The target is a bacterial topology modulation protein. Its binding site combines helices and loops: a largely nonpolar helical surface, rich in alanine, leucine and aromatic side chains, is bordered by charged residues and by stretches of exposed backbone.

The target sequence is: MTPCRVHITGASASGTTTLGRALATAWSVPCHDTDDFYWYPSNPPYQTKRPDDERLALMRSLFVPRPAWVLTGSLMGWGNQLIPEFDLAVFLTLDPDIRLARLAAREANRPDADLLAAGGPLYEAHQAFLRWASRYDDPEFKGRSRKRHEEWLATLACPVICLDSSAPVQDLVAAILSHR

The starting design, a minibinder of 94 residues, is: GIKTLDEILADLPDPQAFLLMENIIRSYYRVKERIKDSGIKNVRLASVTAEGLVLTIRFRGEKGEYEYTIDVIFPDINDYSSYEIKIKKKRYKH

All structures and binding effects described here are computed predictions, not measurements. Mutations are always in the binder, and each trial is built on the running best, initially the starting design, and compared with it.

The first trial changes Tyr28 to Lys and Ser81 to Asp. Tyr28, in the binder's second helix, rests against target Leu115, Pro121 and Leu122, while Ser81, in a loop, only grazes target Gln47 and Thr48. In this variant, interaction with the target is predicted to be strongly disfavoured, and both mutations are discarded. The variant cannot be placed reliably, so its contacts are unknown. Replacing a ring on a nonpolar patch with a charged side chain is a plausible cause, but Asp81 may share the responsibility.

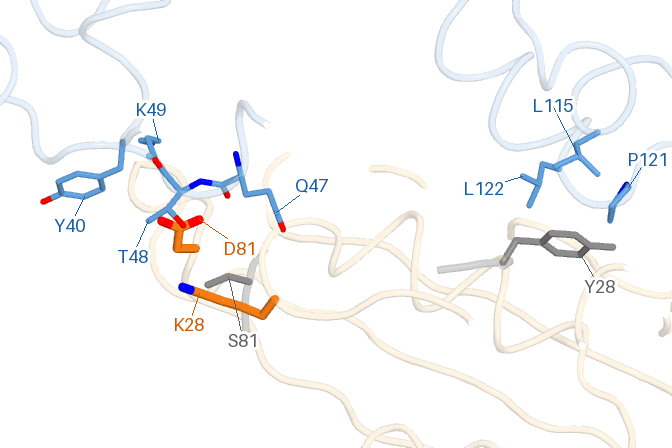
Tyr28 to Lys and Ser81 to Asp are laid onto the earlier pose, with old side chains in gray, new ones in orange, and target residues, including Gln47, Thr48, Leu115, Pro121 and Leu122, in blue. Dashes in these pictures mark polar contacts in a single prediction; only those that persist from model to model count as bonds in the text.

The second trial changes Phe18 to Arg in the second helix, where the ring lies among target Ser12, Leu103, Phe129 and Trp132. The mutation is predicted to be binding-neutral and is not kept. Arg18 retains the contact with Phe129 and forms a salt bridge with target Asp35, which may compensate for the lost packing.

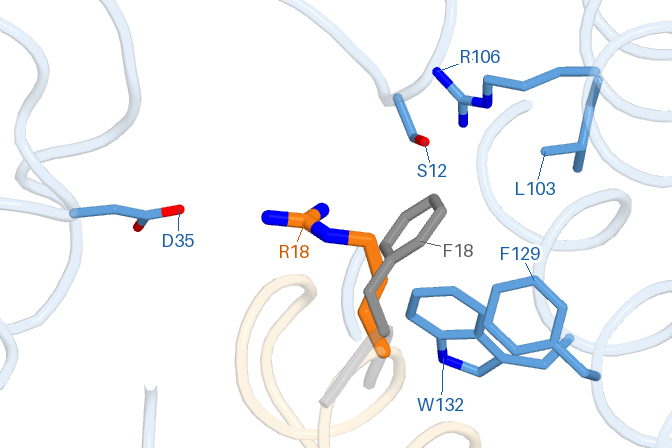
Phe18 to Arg is shown with target Ser12, Asp35, Leu103, Phe129 and Trp132.

The third trial, Asp14 to Gly, removes a side chain at the start of the second helix that touches target Trp132 and forms a salt bridge with Arg144. The modelled grip on the target neither tightens nor loosens, and Asp14 stays. Glycine hardly reaches either partner, which suggests that this salt bridge contributes little overall.

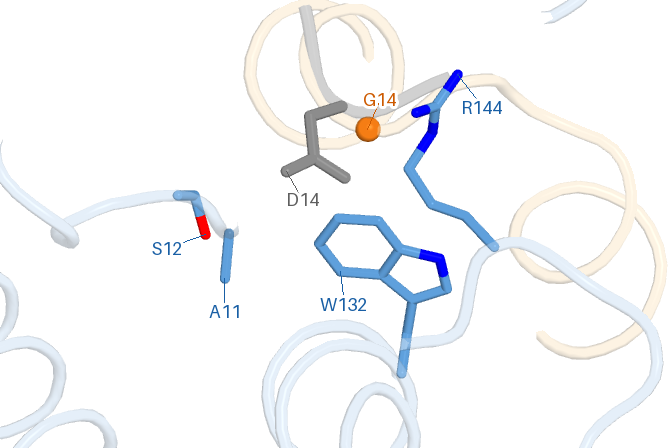
Asp14 to Gly is shown beside target Trp132 and Arg144.

The fourth trial changes Phe18 to Tyr, adding a hydroxyl to the ring that meets target Ser12, Leu103, Phe129 and Trp132. Predicted binding comes out about equal to that of the running best, which is retained. Tyr18 preserves the packing and adds hydrogen bonds to target Ser12 and Arg106. These may do no more than repay the cost of taking the hydroxyl out of water.

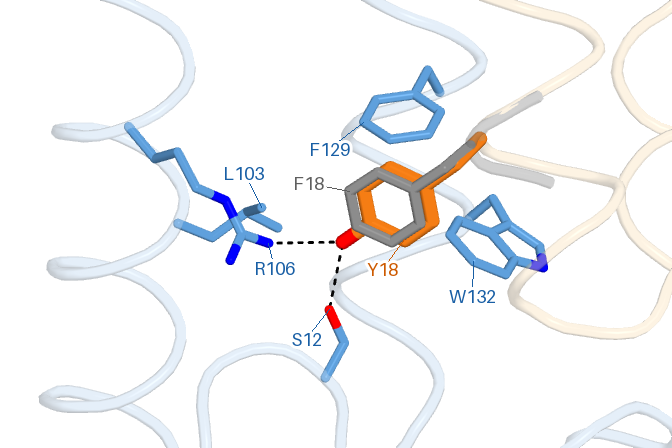
Phe18 to Tyr is shown among target Ser12, Leu103, Arg106, Phe129 and Trp132.

The fifth trial combines Asp6 to Tyr with Asp14 to Tyr. Asp6, in the first helix, forms a salt bridge with target Arg131, and Asp14 contacts target Trp132 and Arg144. According to the model, the pair likely diminishes binding, and it is dropped. Tyr6 lies against target Arg131 and Trp132 and hydrogen-bonds to Arg135. Tyr14 reaches target Ser12, Leu103, Phe129 and Trp132 and hydrogen-bonds to Arg106, while binder Phe18 loses most of its usual partners and meets target Arg110. The rings at positions 14 and 18 appear to compete for one pocket, although the trial does not separate the two mutations.

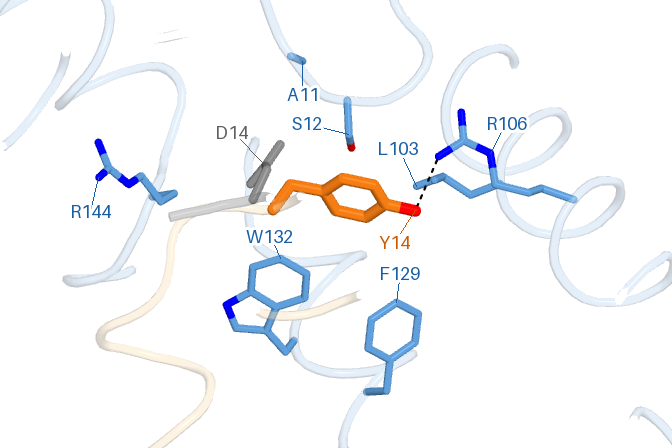
Asp14 to Tyr is shown with target Ser12, Leu103, Arg106, Phe129, Trp132 and Arg144.

The sixth trial changes only Asp6 to Phe, removing the charge that pairs with target Arg131. The variant is computed to bind about as strongly as the running best and is not adopted. Phe6 settles against target Arg131, Trp132 and Phe141, and binder Leu9 shifts from target Ala128 to Phe129. Packing seems to replace the salt bridge at roughly equal value.

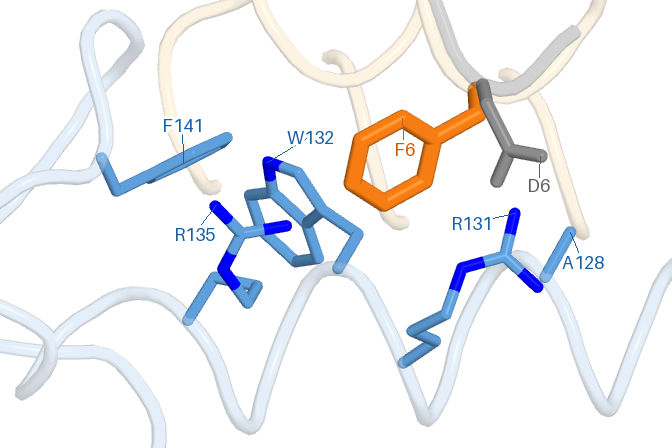
Asp6 to Phe is shown near target Arg131, Trp132 and Phe141.

The seventh trial makes two changes in the second helix, Ile24 to Met and Arg30 to Lys. Ile24 sits against target Ala125, and Arg30 only brushes target Gln47. Interaction with the target is expected to be unaffected, and neither mutation is carried forward. Met24 still meets Ala125, although binder Met21 no longer does, and Lys30 has no lasting partner. Both exchanges preserve side-chain character, which probably explains the tolerance.

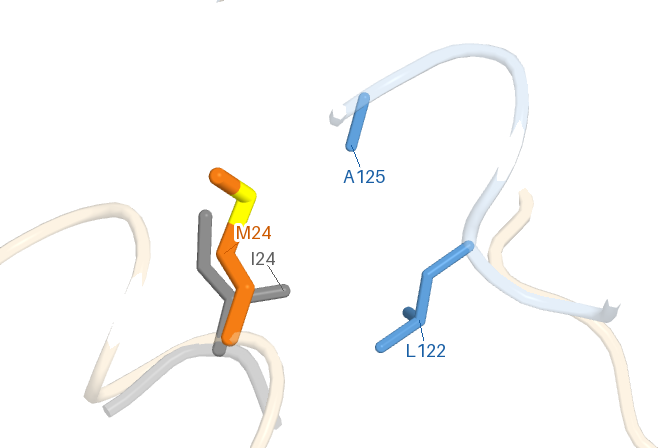
Ile24 to Met is shown beside target Leu122 and Ala125.

The eighth trial changes Leu9 to Val in the first helix. Leu9 contacts target Ala128 and Trp132, and its backbone hydrogen-bonds to the latter. The mutation is binding-neutral in the prediction, so leucine remains. Valine gives up Ala128 but keeps both the packing and the hydrogen bond with Trp132, which may be the more important partner.

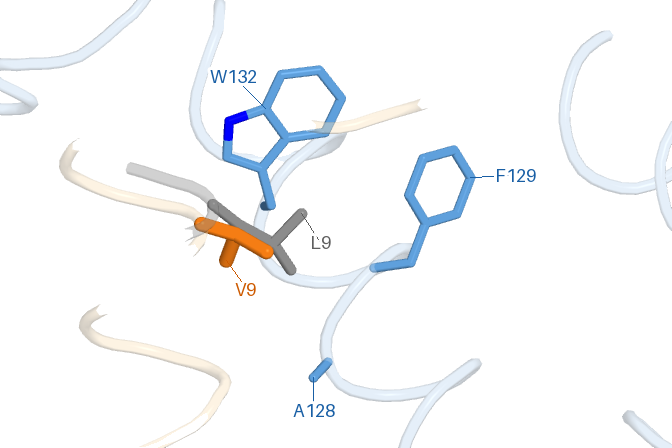
Leu9 to Val is shown with target Ala128, Phe129 and Trp132.

The ninth trial pairs Asp6 to Tyr with Leu45 to Val. Asp6 is the partner of target Arg131; Leu45, in the first strand, touches target Leu122 and Ala125 and shares a backbone hydrogen bond with Pro121. The predicted grip is neither tighter nor looser, and the running best stands. Val45 loses Ala125 but keeps its other contacts, and Tyr6 again meets target Arg131, Trp132 and Arg135. Since Tyr6 is tolerated here, Tyr14 becomes the likelier source of the loss in the fifth trial.

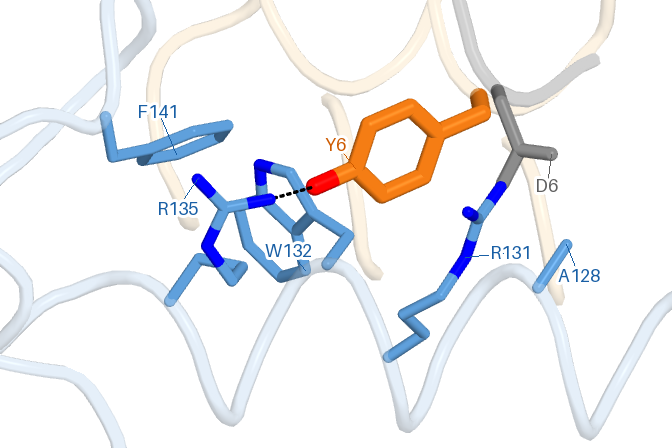
Asp6 to Tyr is shown near target Arg131, Trp132 and Arg135.

The tenth trial changes Gln16 to Glu. This residue of the second helix hydrogen-bonds to target Tyr38 and lies against Trp39 and Lys49. With Glu16, predicted binding comes out stronger, and the variant becomes the running best. Glutamate keeps those contacts, adds packing against Tyr38 and forms a salt bridge with Lys49. The gain probably comes from placing a complementary charge beside the lysine with almost no change in shape.

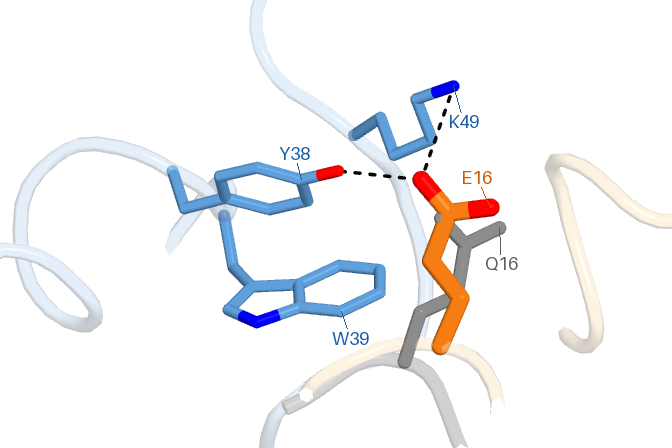
Gln16 to Glu is shown with target Tyr38, Trp39 and Lys49.

The eleventh trial, with Glu16 in place, changes Leu5 to Val and Phe18 to Thr. Leu5, in the first helix, covers target Ala125 and Ala128, and Phe18 occupies the pocket of target Ser12, Leu103, Phe129 and Trp132. The model indicates that the pair likely has no effect on binding, and it is set aside. Val5 keeps only Ala128, and Thr18 scarcely reaches Phe129. Contacts gained elsewhere, including a hydrogen bond from binder Arg26 to the backbone of target Pro45, may offset the lost packing.

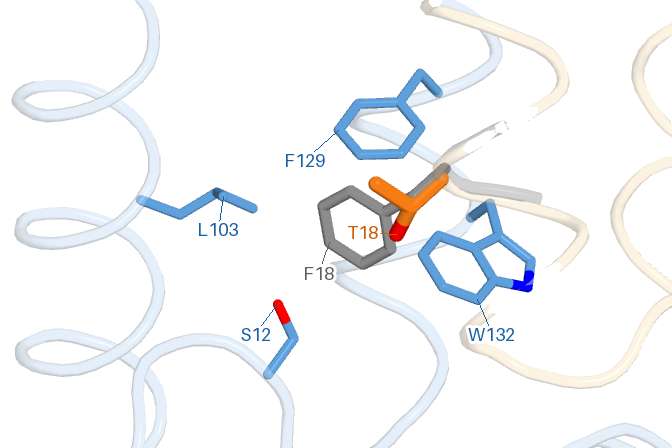
Phe18 to Thr is shown among target Ser12, Leu103, Phe129 and Trp132.

The twelfth trial changes Tyr92 to Lys at a loop position with no persistent target contact. The variant is predicted to bind as strongly as the running best and is not kept. Lysine likewise finds no partner, as is reasonable for a position outside the interface.

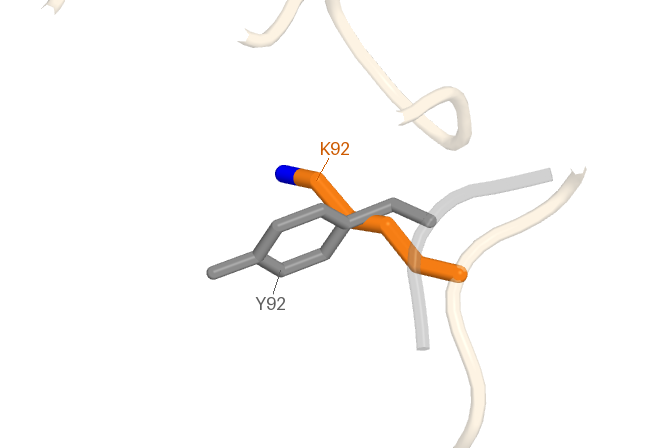
Tyr92 to Lys is shown with no target residue close enough to be drawn.

The thirteenth trial, Asp14 to Glu, lengthens the acidic side chain that meets target Trp132 and Arg144. Modelled interaction with the target is unaffected, and aspartate is retained. Glu14 keeps the packing and salt bridge and adds hydrogen bonds to target Ser12, including its backbone. The cost of ordering and desolvating the longer side chain may cancel their benefit.

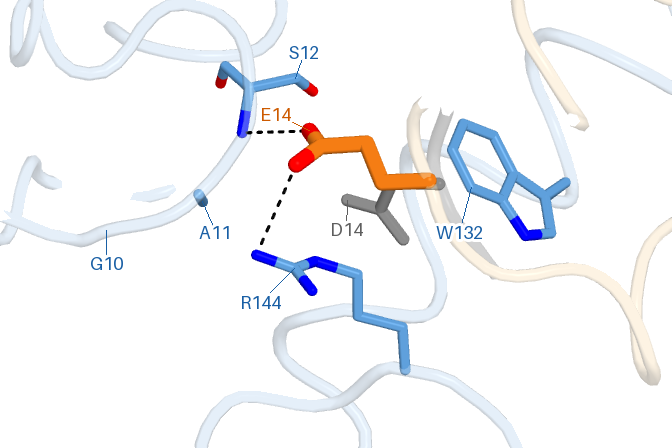
Asp14 to Glu is shown beside target Ser12, Trp132 and Arg144.

The fourteenth trial changes Glu22 to Lys and Ile24 to Leu, both in the second helix. Glu22 forms a salt bridge with target Arg110, and Ile24 touches target Ala125. The combination is computed to be binding-neutral and is not adopted. Lys22 has no stable partner, Leu24 only skims target Leu122 and Ala125, and binder Arg44 loses its hydrogen bonds to the backbone of target Gly119 and Gly120. Either these contacts matter little, or new ones, from binder Leu19 to target Gln47 and binder Arg26 to target Pro45, make up for them.

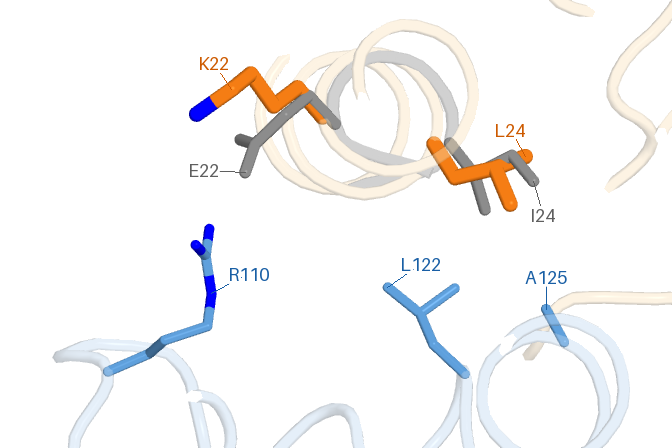
Glu22 to Lys and Ile24 to Leu are shown with target Arg110, Leu122 and Ala125.

The fifteenth trial changes Pro15 to Asn and Ser38 to Thr. In the running best, Pro15 lies early in the second helix against target Tyr38, while binder Ser38 sits in a loop without a regular target contact. The modelled grip tightens, and both mutations enter the running best. Asn15 still touches Tyr38 and adds a hydrogen bond to target Asp35, which proline has no donor to make. Thr38 does not engage the target, so Asn15 is the likelier contributor, though this trial alone cannot establish it.

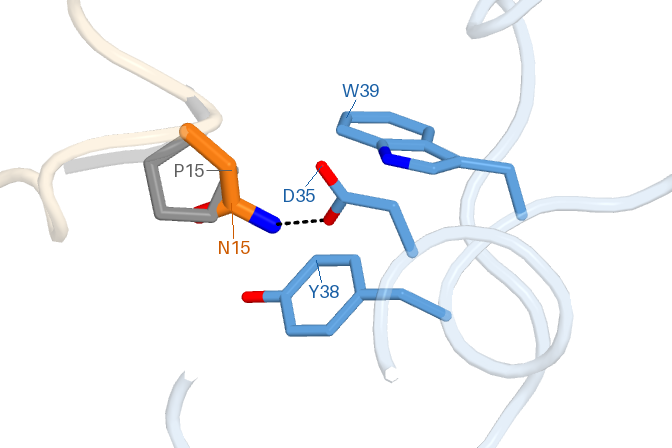
Pro15 to Asn is shown with target Asp35, Tyr38 and Trp39.

The sixteenth trial changes Leu12 to Gln in the loop between the first two helices, where leucine makes only glancing contact with target Trp132. Predicted binding comes out weaker than for the running best, so leucine stays. Gln12 touches Trp132 just as lightly, and the contacts do not explain the loss. One possibility is that leucine helps hold the binder's own helices in position.

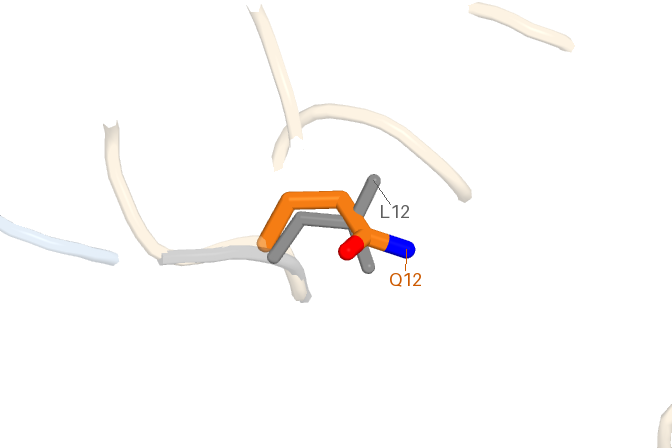
Leu12 to Gln is shown without target residues, none being near enough to draw.

The seventeenth trial, Asp14 to Ile, puts a nonpolar side chain where aspartate touches target Trp132 and pairs with Arg144. By the model's account, this likely leaves binding unchanged, and the mutation is not kept. Ile14 lies against target Trp132, Tyr136 and Arg144. As with glycine, the salt bridge appears dispensable.

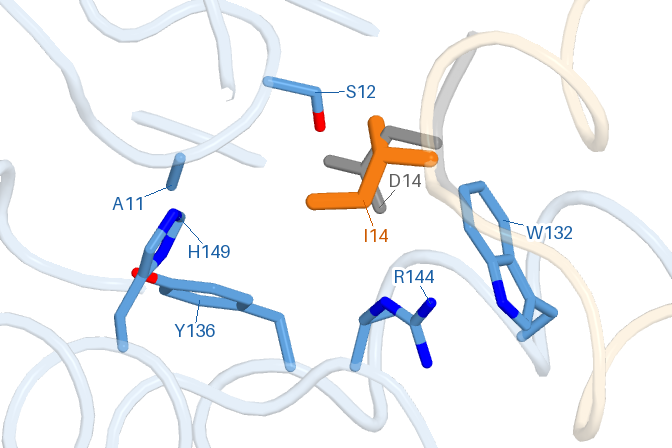
Asp14 to Ile is shown near target Trp132, Tyr136 and Arg144.

The eighteenth trial changes Asn15 to Pro while keeping binder Thr38, replacing the residue that hydrogen-bonds to target Asp35 and touches Tyr38. The variant is predicted to bind less strongly than the running best, and asparagine is retained. Proline rests against target Tyr38 and Trp39 but makes no bond to Asp35. This reversal isolates position 15 and supports the inference that its hydrogen bond underlies the earlier gain.

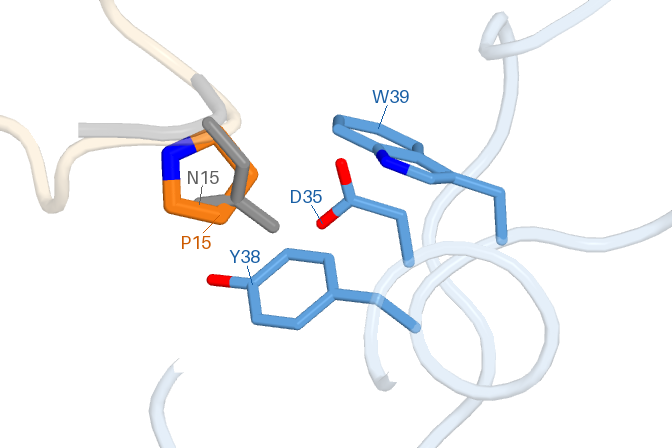
Asn15 to Pro is shown beside target Asp35, Tyr38 and Trp39.

The best design overall comes from the fifteenth trial and carries Pro15 to Asn, Gln16 to Glu and Ser38 to Thr. It is predicted to bind far better than the starting design, and its interface is modelled with confidence.

Its sequence is: GIKTLDEILADLPDNEAFLLMENIIRSYYRVKERIKDTGIKNVRLASVTAEGLVLTIRFRGEKGEYEYTIDVIFPDINDYSSYEIKIKKKRYKH

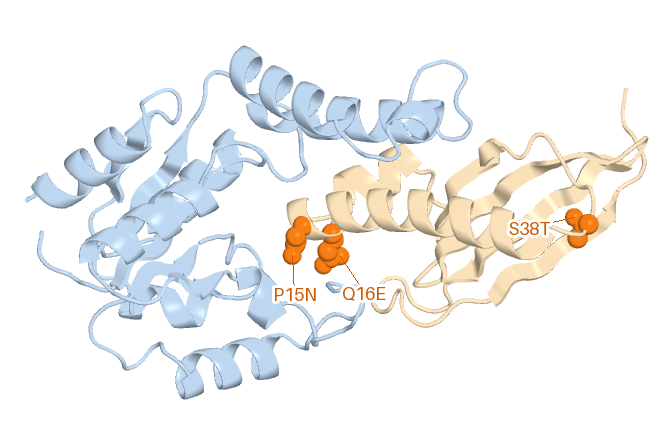
The whole final complex is shown with the target in pale blue, the binder in pale orange, and the side chains that differ from the start as orange spheres.

Taken together, the predictions favour a binder that covers the target's nonpolar surface and matches the polar groups beside it. The clearest preferences lie early in the second helix: a hydrogen-bond donor such as Asn15 facing target Asp35, and an acidic Glu16 facing target Tyr38 and Lys49. Binder Leu5, Leu9, Phe18, Met21, Ile25 and Tyr28 supply much of the nonpolar contact, from target Leu115 to Trp132, while binder Leu45, Asn78 and Tyr80 pair their backbones with target Pro121, Lys49 and Gln47, respectively. Binder positions 6, 14 and 18 accept varied chemistry, and extra hydrogen bonds there bring no predicted gain. The predictions favour avoiding proline at position 15 and glutamine in place of Leu12. On the less direct evidence of paired mutations, they also argue against introducing Lys28 together with Asp81, and against a tyrosine at position 14 that crowds binder Phe18.